Scientist: Our target is a stress responsive alpha-beta barrel domain protein from Sebaldella, possibly just one domain of it. The binder is a 63-residue minibinder.

Target sequence: MIVHIVFFKLKNYPVGIKELKENIAALKDKIKEIREFQVGEDFSREDRSYDLALYSAFDTKEDLESYAINKDHLEVINNYVKVYCDHTKVVDFEK

Starting binder: NKGYSFTIEDVQEAMILFLNEKTDEGYALLEEFQKAAKENGISERQERLLASLEAFVKEYAAQ

Co-folded model of the target and the binder:
């Protein structure tokens, strides 16, 4: 099983975080390859903290690739991630 | 493999350029990736990603 973890840092917290969280979470019902999908807002608010995290899981690396280039996912990137986020960081691993 | 190293993020950016109707920039990236495949060779993963981008562009162009 493939785990895909993303940390999001907003340009101007908390502007857009609700829209970002909701639209990322909605992908679970739109993309058949997703096996696990959890989105959470950071509560620590320390200098080292990011603002939002995604935990996701897929059966194969190819399923993760299909997710990454899926049109619904690209629309979320284009309309929410690029609009509200300064940057992201990603870790992909097998469990 | 000695090929040009484009990533899934580069492919995503190309697809997003087409979605935003920035067609000239989208084709410039597609041609760059195709050139890398032809001249330098690319990995199996890169081949799958390039094929996906080509299919995406065909659907975009048919609208």
């Amino acid at each position: 099983m493939i785990v895909h973890i993303v940390f999001f840092k907003l340009k101007n917290y908390p502007v857009g975080i609700k829209e970002l969280k909701e639209n990322i979470a909605a992908l679970k019902d739109k993309i058949k390859e997703i096996r696990e999908f959890q989105v959470g807002e950071d509560f620590s608010r320390e200098d080292r903290s990011y603002d939002l995290a995604l935990y996701s899981a897929f059966d194969t690396k190819e399923d993760l690739e299909s997710y990454a280039i899926n049109k619904d996912h690209l629309e979320v990137i284009n309309n929410y991630v690029k609009v509200y986020c300064d940057h992201t960081k990603v870790v992909d691993f097998e469990k | 493999n000695k090929g040009y190293s484009f990533t899934i993020e580069d492919v995503q950016e190309a697809m997003i350029l087409f979605l935003n109707e920035k067609t000239d920039e989208g084709y410039a990236l597609l041609e760059e990736f195709q050139k890398a495949a032809k001249e330098n060779g690319i990995s199996e993963r890169q081949e799958r990603l390039l094929a996906s981008l080509e299919a995406f562009v065909k659907e975009y162009a048919a609208q």

Where does it sit?

Colleague: Its first and third helices lie against a largely helical stretch of the target, from Glu62 to Lys82, where nonpolar Ala68, Ile69, Leu74 and Ile77 sit among charged and polar residues. Every structure here is a prediction, and every outcome comes from comparing modelled interfaces, with nothing measured.

Scientist: Each step mutates the binder's running best, initially the starting design. The first puts phenylalanine in place of Gln12 and tyrosine in place of Ser52. Gln12, in helix 1, hydrogen-bonds to the target's Ala68 backbone and touches Ala68 and Leu74. Ser52, in helix 3, grazes Ile69.

Colleague: The pair ranks far lower, and the prediction cannot place the binder reliably. Two rings may crowd the interface, and phenylalanine cannot make that hydrogen bond, but neither mutation can be singled out.

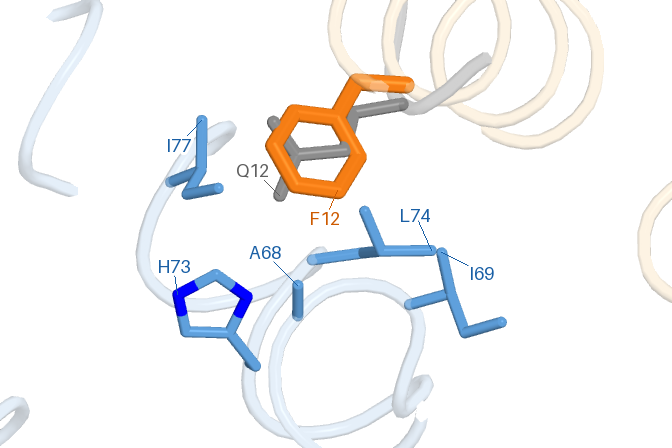
Phenylalanine in place of Gln12 near target Ala68 and Leu74, with the old side chain gray, the new one orange and target residues blue. Dashes in these pictures mark polar contacts in a single prediction; the text goes by what most predictions agree on, which may be fewer bonds.

Scientist: What about glycine in place of Glu13 and tyrosine in place of Arg48? Glu13 forms a salt bridge with target Lys82, and Arg48, in helix 3, bridges to Glu62 and Glu65.

Colleague: That is strongly disfavored by the calculation. Gly13 loses contact, while Tyr48 hydrogen-bonds to target Ser66 and touches Ile69. Both ends of the site lose charge pairing, and glycine may also weaken the helix.

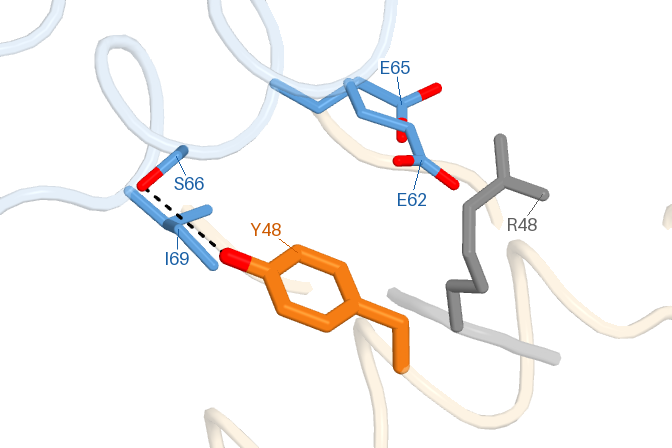
Tyrosine in place of Arg48, with target Glu62, Glu65, Ser66 and Ile69.

Scientist: Next come valine in place of Ile8 and aspartate in place of Leu19, both in helix 1. Ile8 rests against target Glu65 and Ala68, and Leu19 against Leu74.

Colleague: This design is predicted to bind more weakly. Val8 only brushes Ala68, and Asp19 holds no lasting contact. Shorter side chains probably cover less of the target, and a charge is a poor partner for leucine.

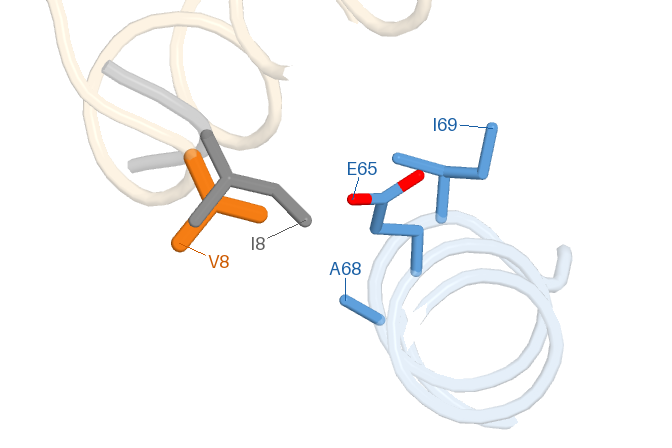
Valine in place of Ile8, with target Glu65, Ala68 and Ile69.

Scientist: And methionine in place of Leu19, that same neighbour of target Leu74, with arginine in place of Asn40, which lies off the interface in helix 2?

Colleague: It ranks higher and becomes the running best. Met19 keeps Leu74 and also reaches target Glu75, while Arg40 stays clear. Methionine's longer, flexible chain is a plausible cause, though the mutations are not tested apart.

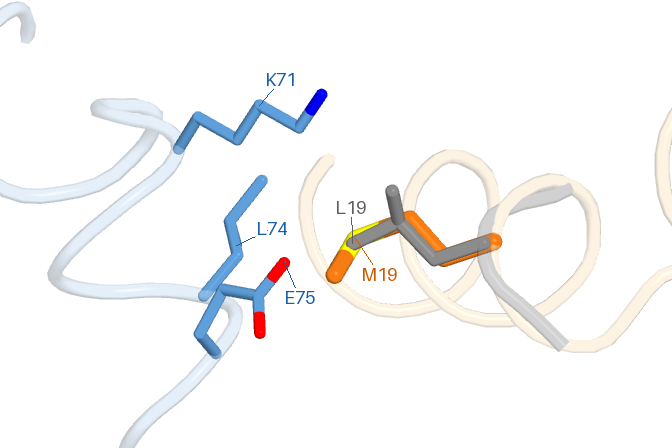
Methionine in place of Leu19, with target Lys71, Leu74 and Glu75.

Scientist: Now leucine in place of Arg45 and serine in place of Arg48. Both helix 3 arginines pair with target Glu65, and Arg48 also with Glu62.

Colleague: The variant underperforms in silico. Leu45 still lies against Glu65, Ser48 hardly reaches it, and binder Ile8 slips off Ala68. Removing both positive charges probably leaves this acidic patch short of polar partners.

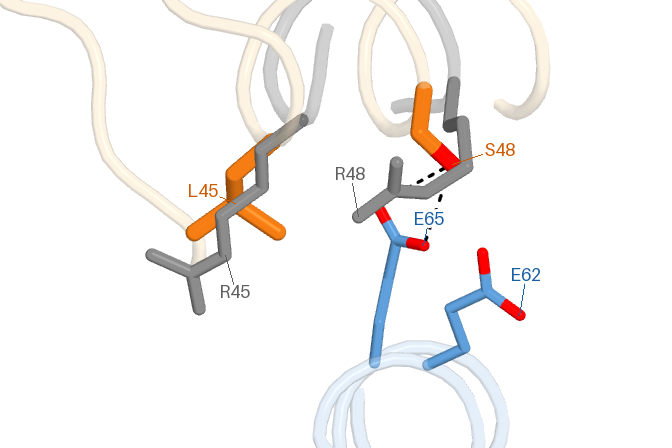
Leucine in place of Arg45 and serine in place of Arg48, with target Glu62 and Glu65.

Scientist: Suppose we have methionine in place of Gln12 and alanine in place of Met15. Gln12 supplies the backbone hydrogen bond, and Met15 covers target Ile69 and Leu74.

Colleague: The ranking is about level, so the running best stays. Met12 touches target Ala68, His73 and Leu74, while Ala15 just skims Leu74. Binder Ser52 and Phe56 pick up Ile69 and Leu74, respectively, which may offset the lost hydrogen bond and bulk.

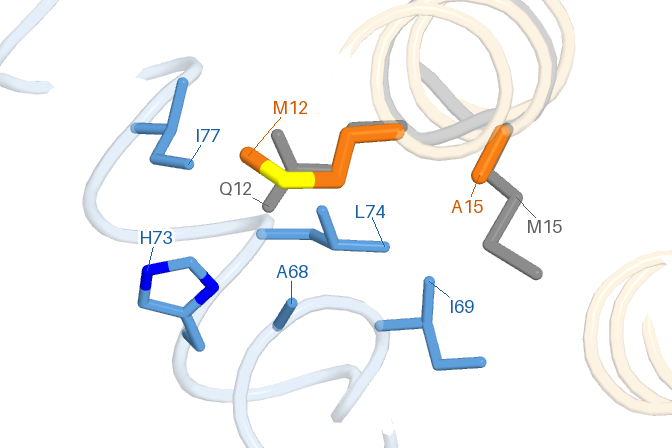
Methionine in place of Gln12 and alanine in place of Met15, with target Ala68, Ile69, His73 and Leu74.

Scientist: How about aspartate in place of Glu13 and serine in place of Arg45? The old residues form salt bridges with target Lys82 and Glu65, respectively.

Colleague: This one is predicted to bind more tightly, and both mutations carry forward. Asp13 keeps the Lys82 bridge, and Ser45 hydrogen-bonds to Glu65, which still has binder Arg48. Shorter side chains may give up less freedom on binding, though either mutation could be responsible.

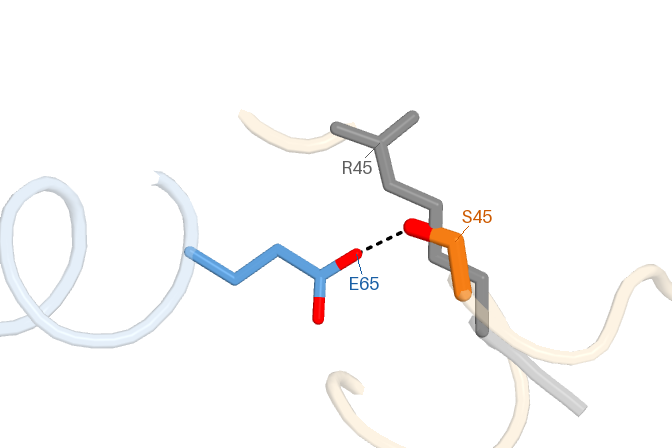
Serine in place of Arg45, with target Glu65.

Scientist: Then phenylalanine in place of Gln12, with methionine in place of Asn20. These hydrogen-bond to the target's Ala68 backbone and to Asn78, respectively.

Colleague: The design ranks much lower. Phe12 contacts target Ala68, His73, Leu74 and Ile77, but Met20 scarcely meets Asn78, and both hydrogen bonds go. Binder Ile16 loses Leu74 and Ile77, and Ser45 its bond to Glu65. The rigid ring may displace a neighbour that already fits.

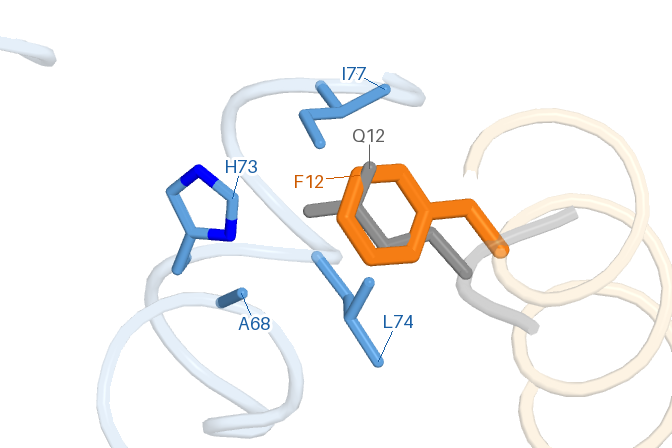
Phenylalanine in place of Gln12, with target Ala68, His73, Leu74 and Ile77.

Scientist: What does glutamate in place of Val11 do by itself? That helix 1 valine only grazes target Ile69.

Colleague: It underperforms badly in silico. Glu11 makes fuller contact with Ile69, but that likely pushes a charge into nonpolar surroundings, where it sheds water without finding a partner. Even a position with little contact can be selective.

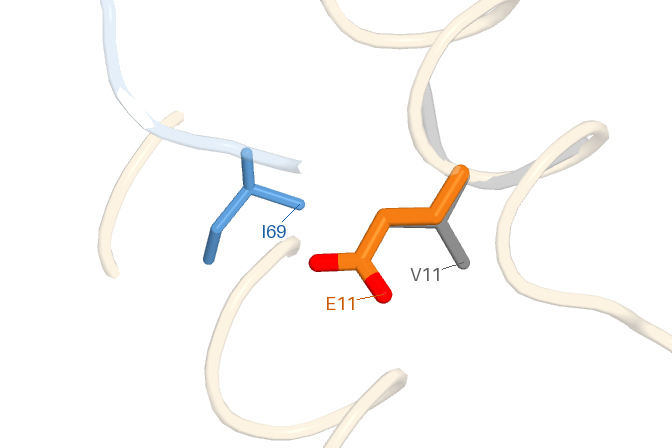
Glutamate in place of Val11, with target Ile69.

Scientist: Consider tyrosine in place of both Met19 and Arg48. Met19 touches target Leu74 and Glu75, and Arg48 bridges to Glu62 and Glu65.

Colleague: Predicted binding is much weaker. Tyr19 keeps only Glu75. Tyr48 lies along target Glu65, Ser66 and Ile69 without salt bridges, and binder Leu49 loses Glu65. Uncovering Leu74 may matter, as with aspartate at 19, but this step cannot divide the cost.

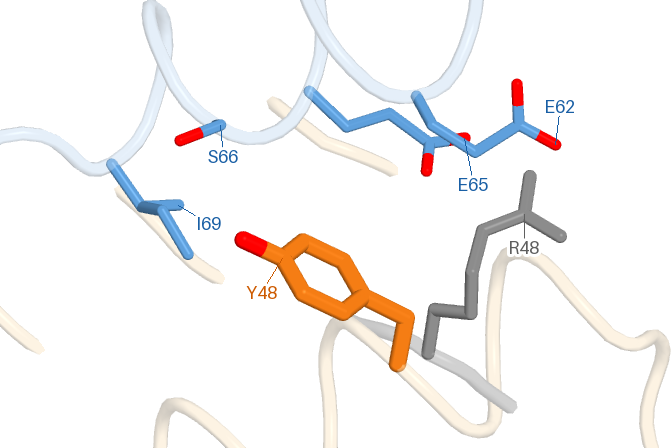
Tyrosine in place of Arg48, with target Glu62, Glu65, Ser66 and Ile69.

Scientist: And glutamate in place of Asp10, a helix 1 residue with no regular target contact?

Colleague: The calculation has no real preference, so Asp10 stays. Glu10 also misses the target, and the charge is unchanged. Binder Phe56 and Glu59 gain contacts with target Lys71, without evident benefit.

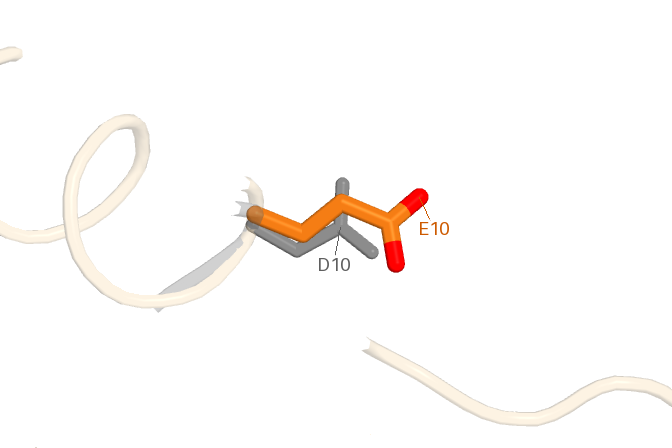
Glutamate in place of Asp10, with no target residue near enough to draw.

Scientist: The next step has arginine in place of Ile8, aspartate in place of Glu44 and alanine in place of Val57. Ile8 now only brushes target Glu65 and Ala68, and the other two, in helix 3, are off the interface.

Colleague: The trio is favored by the calculation and becomes the running best. Arg8 lies against Ala68 and reaches Asp92, on a target strand, to form a salt bridge. Binder Phe56 gains Leu74, while Asp44 and Ala57 remain out of contact. The new bridge is the likeliest explanation, though it is not isolated.

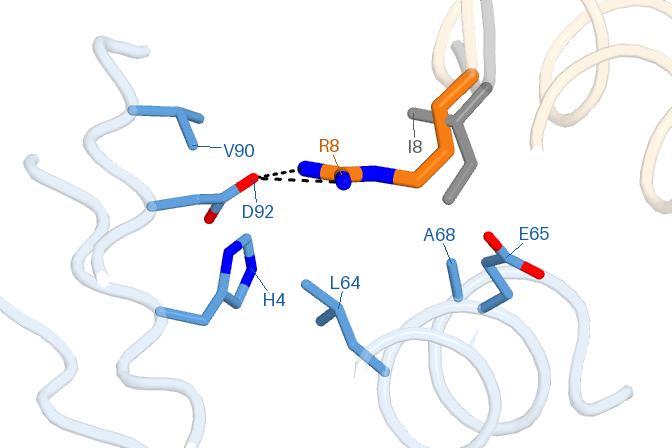
Arginine in place of Ile8, with target His4, Leu64, Ala68, Val90 and Asp92.

Scientist: What of leucine in place of Arg8, arginine in place of Gln12 and tyrosine in place of Arg40? Arg8 holds target Asp92, Gln12 bonds to the Ala68 backbone, and Arg40 makes no contact.

Colleague: Together they rank far lower. Leu8 keeps Ala68 but cannot pair with Asp92. Arg12 trades the hydrogen bond for a charge beside nonpolar target Leu74 and Ile77, and binder Ile16 loses Leu74. Tyr40 stays away, so the helix 1 mutations are the likelier causes.

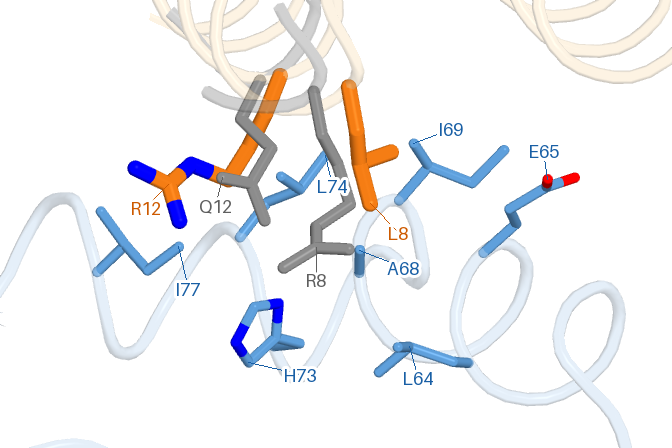
Leucine in place of Arg8 and arginine in place of Gln12, with target Leu64, Ala68, Leu74 and Ile77.

Scientist: What happens with tyrosine in place of Arg48 alone, given that arginine's bridges to target Glu62 and Glu65?

Colleague: The rank hardly moves, and Arg48 stays. Tyr48 lies along target Glu65, Ser66 and Ile69. Binder Ser45 loses its hydrogen bond, but Arg8 now pairs with Glu65, perhaps compensating. The earlier tyrosine designs lacked Arg8, so their losses could reflect either that or their accompanying mutations.

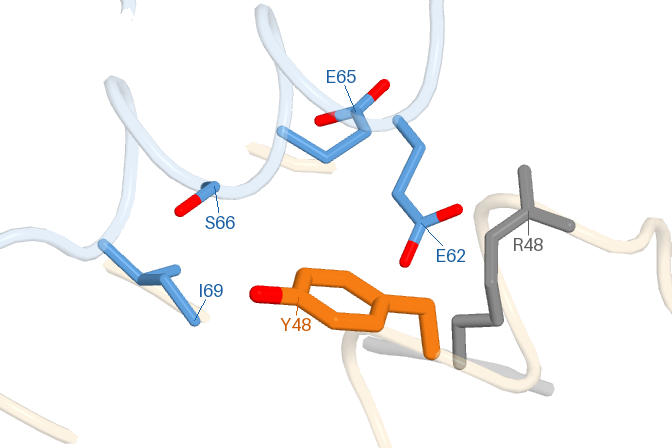
Tyrosine in place of Arg48, with target Glu62, Glu65, Ser66 and Ile69.

Scientist: And alanine in place of Ser45, with methionine in place of Arg48? Ser45 hydrogen-bonds to target Glu65, and Arg48 pairs with both glutamates.

Colleague: Predicted binding is essentially unchanged, and neither mutation is kept. Ala45 touches Glu65, and Met48 spans target Glu62, Glu65 and Ser66. Binder Arg8 again bridges to Glu65, suggesting that its positive partner can come from either helix.

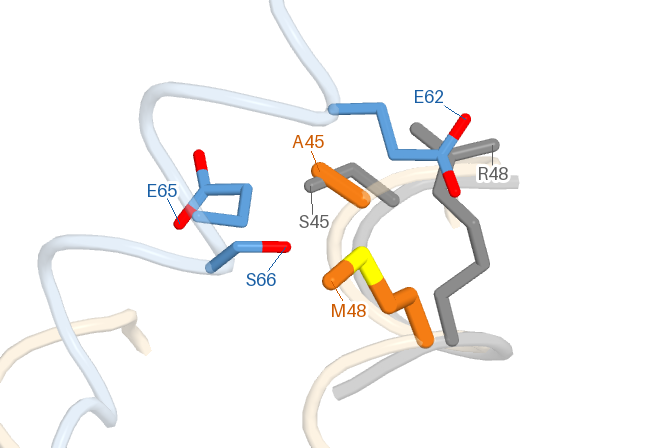
Alanine in place of Ser45 and methionine in place of Arg48, with target Glu62, Glu65 and Ser66.

Scientist: Now arginine in place of Phe56, a helix 3 residue resting against target Lys71 and Leu74.

Colleague: It outperforms the running best in silico and replaces it. Arg56 hydrogen-bonds to the target's Ile69 backbone and lies alongside Lys71. That bond apparently outweighs having two positive charges close together, perhaps helped by binder Glu59 pairing with Lys71.

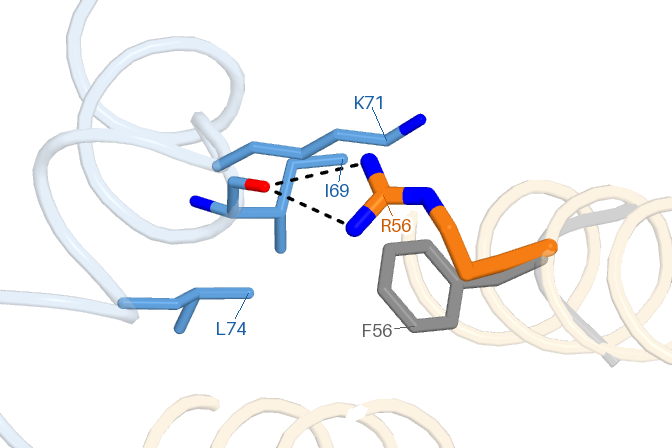
Arginine in place of Phe56, with target Ile69, Lys71 and Leu74.

Scientist: How about histidine in place of Arg8 and valine in place of Ile16? Arg8 touches target Leu64 and Ala68 and bridges to Asp92. Ile16, in helix 1, contacts Leu74, Ile77 and Asn78.

Colleague: The calculation disfavors that heavily. His8 only skims target Glu65, Val16 loses Ile77, and binder Leu49 comes off Glu65. Both replacements seem too short, and histidine is also mostly uncharged.

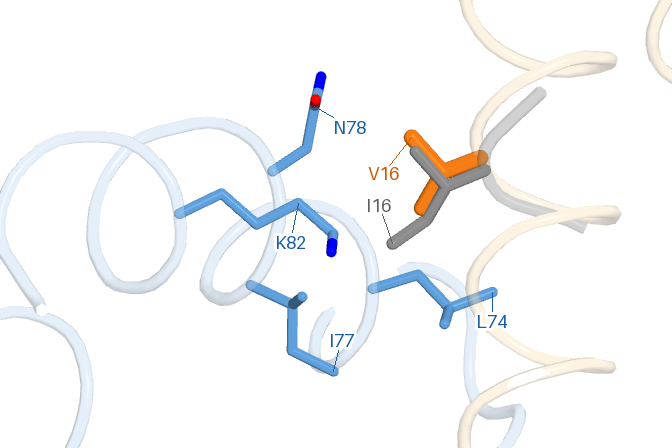
Valine in place of Ile16, with target Leu74, Ile77, Asn78 and Lys82.

Scientist: And glutamate in place of both Asp13 and Ile16? Asp13 pairs with target Lys82, and Ile16 covers Leu74, Ile77 and Asn78.

Colleague: It is predicted to bind far more weakly. The binder shifts, Glu13 loses contact, and Glu16 only hydrogen-bonds to Asn78. Binder Arg8 leaves Asp92 for Glu65. Since glutamate at 13 pairs with Lys82 in the starting design, the likelier trouble is a charge at 16 facing nonpolar residues.

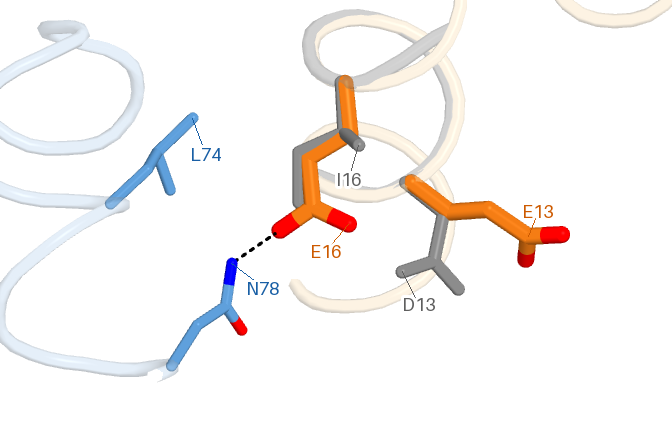
Glutamate in place of Asp13 and Ile16, with target Leu74 and Asn78 and the old binder overlaid on the new pose.

Scientist: Which design comes out best overall?

Colleague: The one that gains Arg56. It ranks far above the start, with a confidently predicted interface, and also carries Arg8, Asp13, Met19, Arg40, Asp44, Ser45 and Ala57.

Final binder: NKGYSFTREDVQDAMILFMNEKTDEGYALLEEFQKAAKERGISDSQERLLASLEARAKEYAAQ

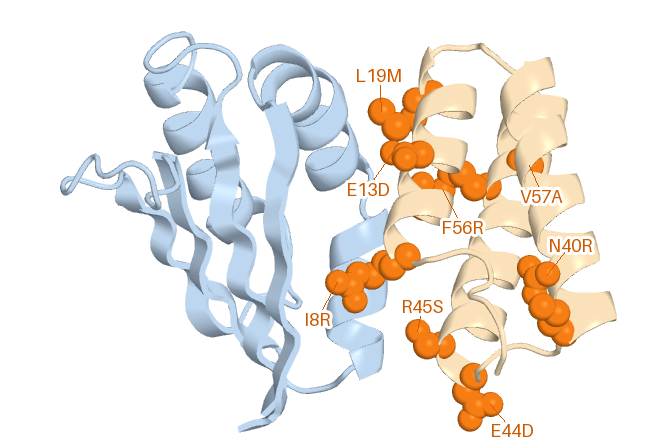
The final complex, with the target pale blue, the binder pale orange and side chains that differ from the start as orange spheres.

Scientist: So what does this target want from a binder?

Colleague: The predictions favor a nonpolar centre, with binder Met15, Ile16 and Met19 around target Leu74. Binder Gln12 fits beside them and bonds to the Ala68 backbone, though methionine is tolerated there together with Ala15.

Around that centre, they favor well-matched polar partners: binder Arg8 for target Asp92, Asp13 for Lys82, Asn20 for Asn78, Arg56 for the Ile69 backbone and Glu59 for Lys71. Binder Ser45 and Arg48 serve the acidic Glu62 and Glu65 patch, where uncharged replacements are tolerated in designs with Arg8.

They disfavor glutamate at binder position 11. With less certainty, because those mutations come in combinations, they also disfavor acids at 16 or 19, tyrosine at 19, phenylalanine or arginine at 12, glycine at 13, and shorter side chains at 8 or 16.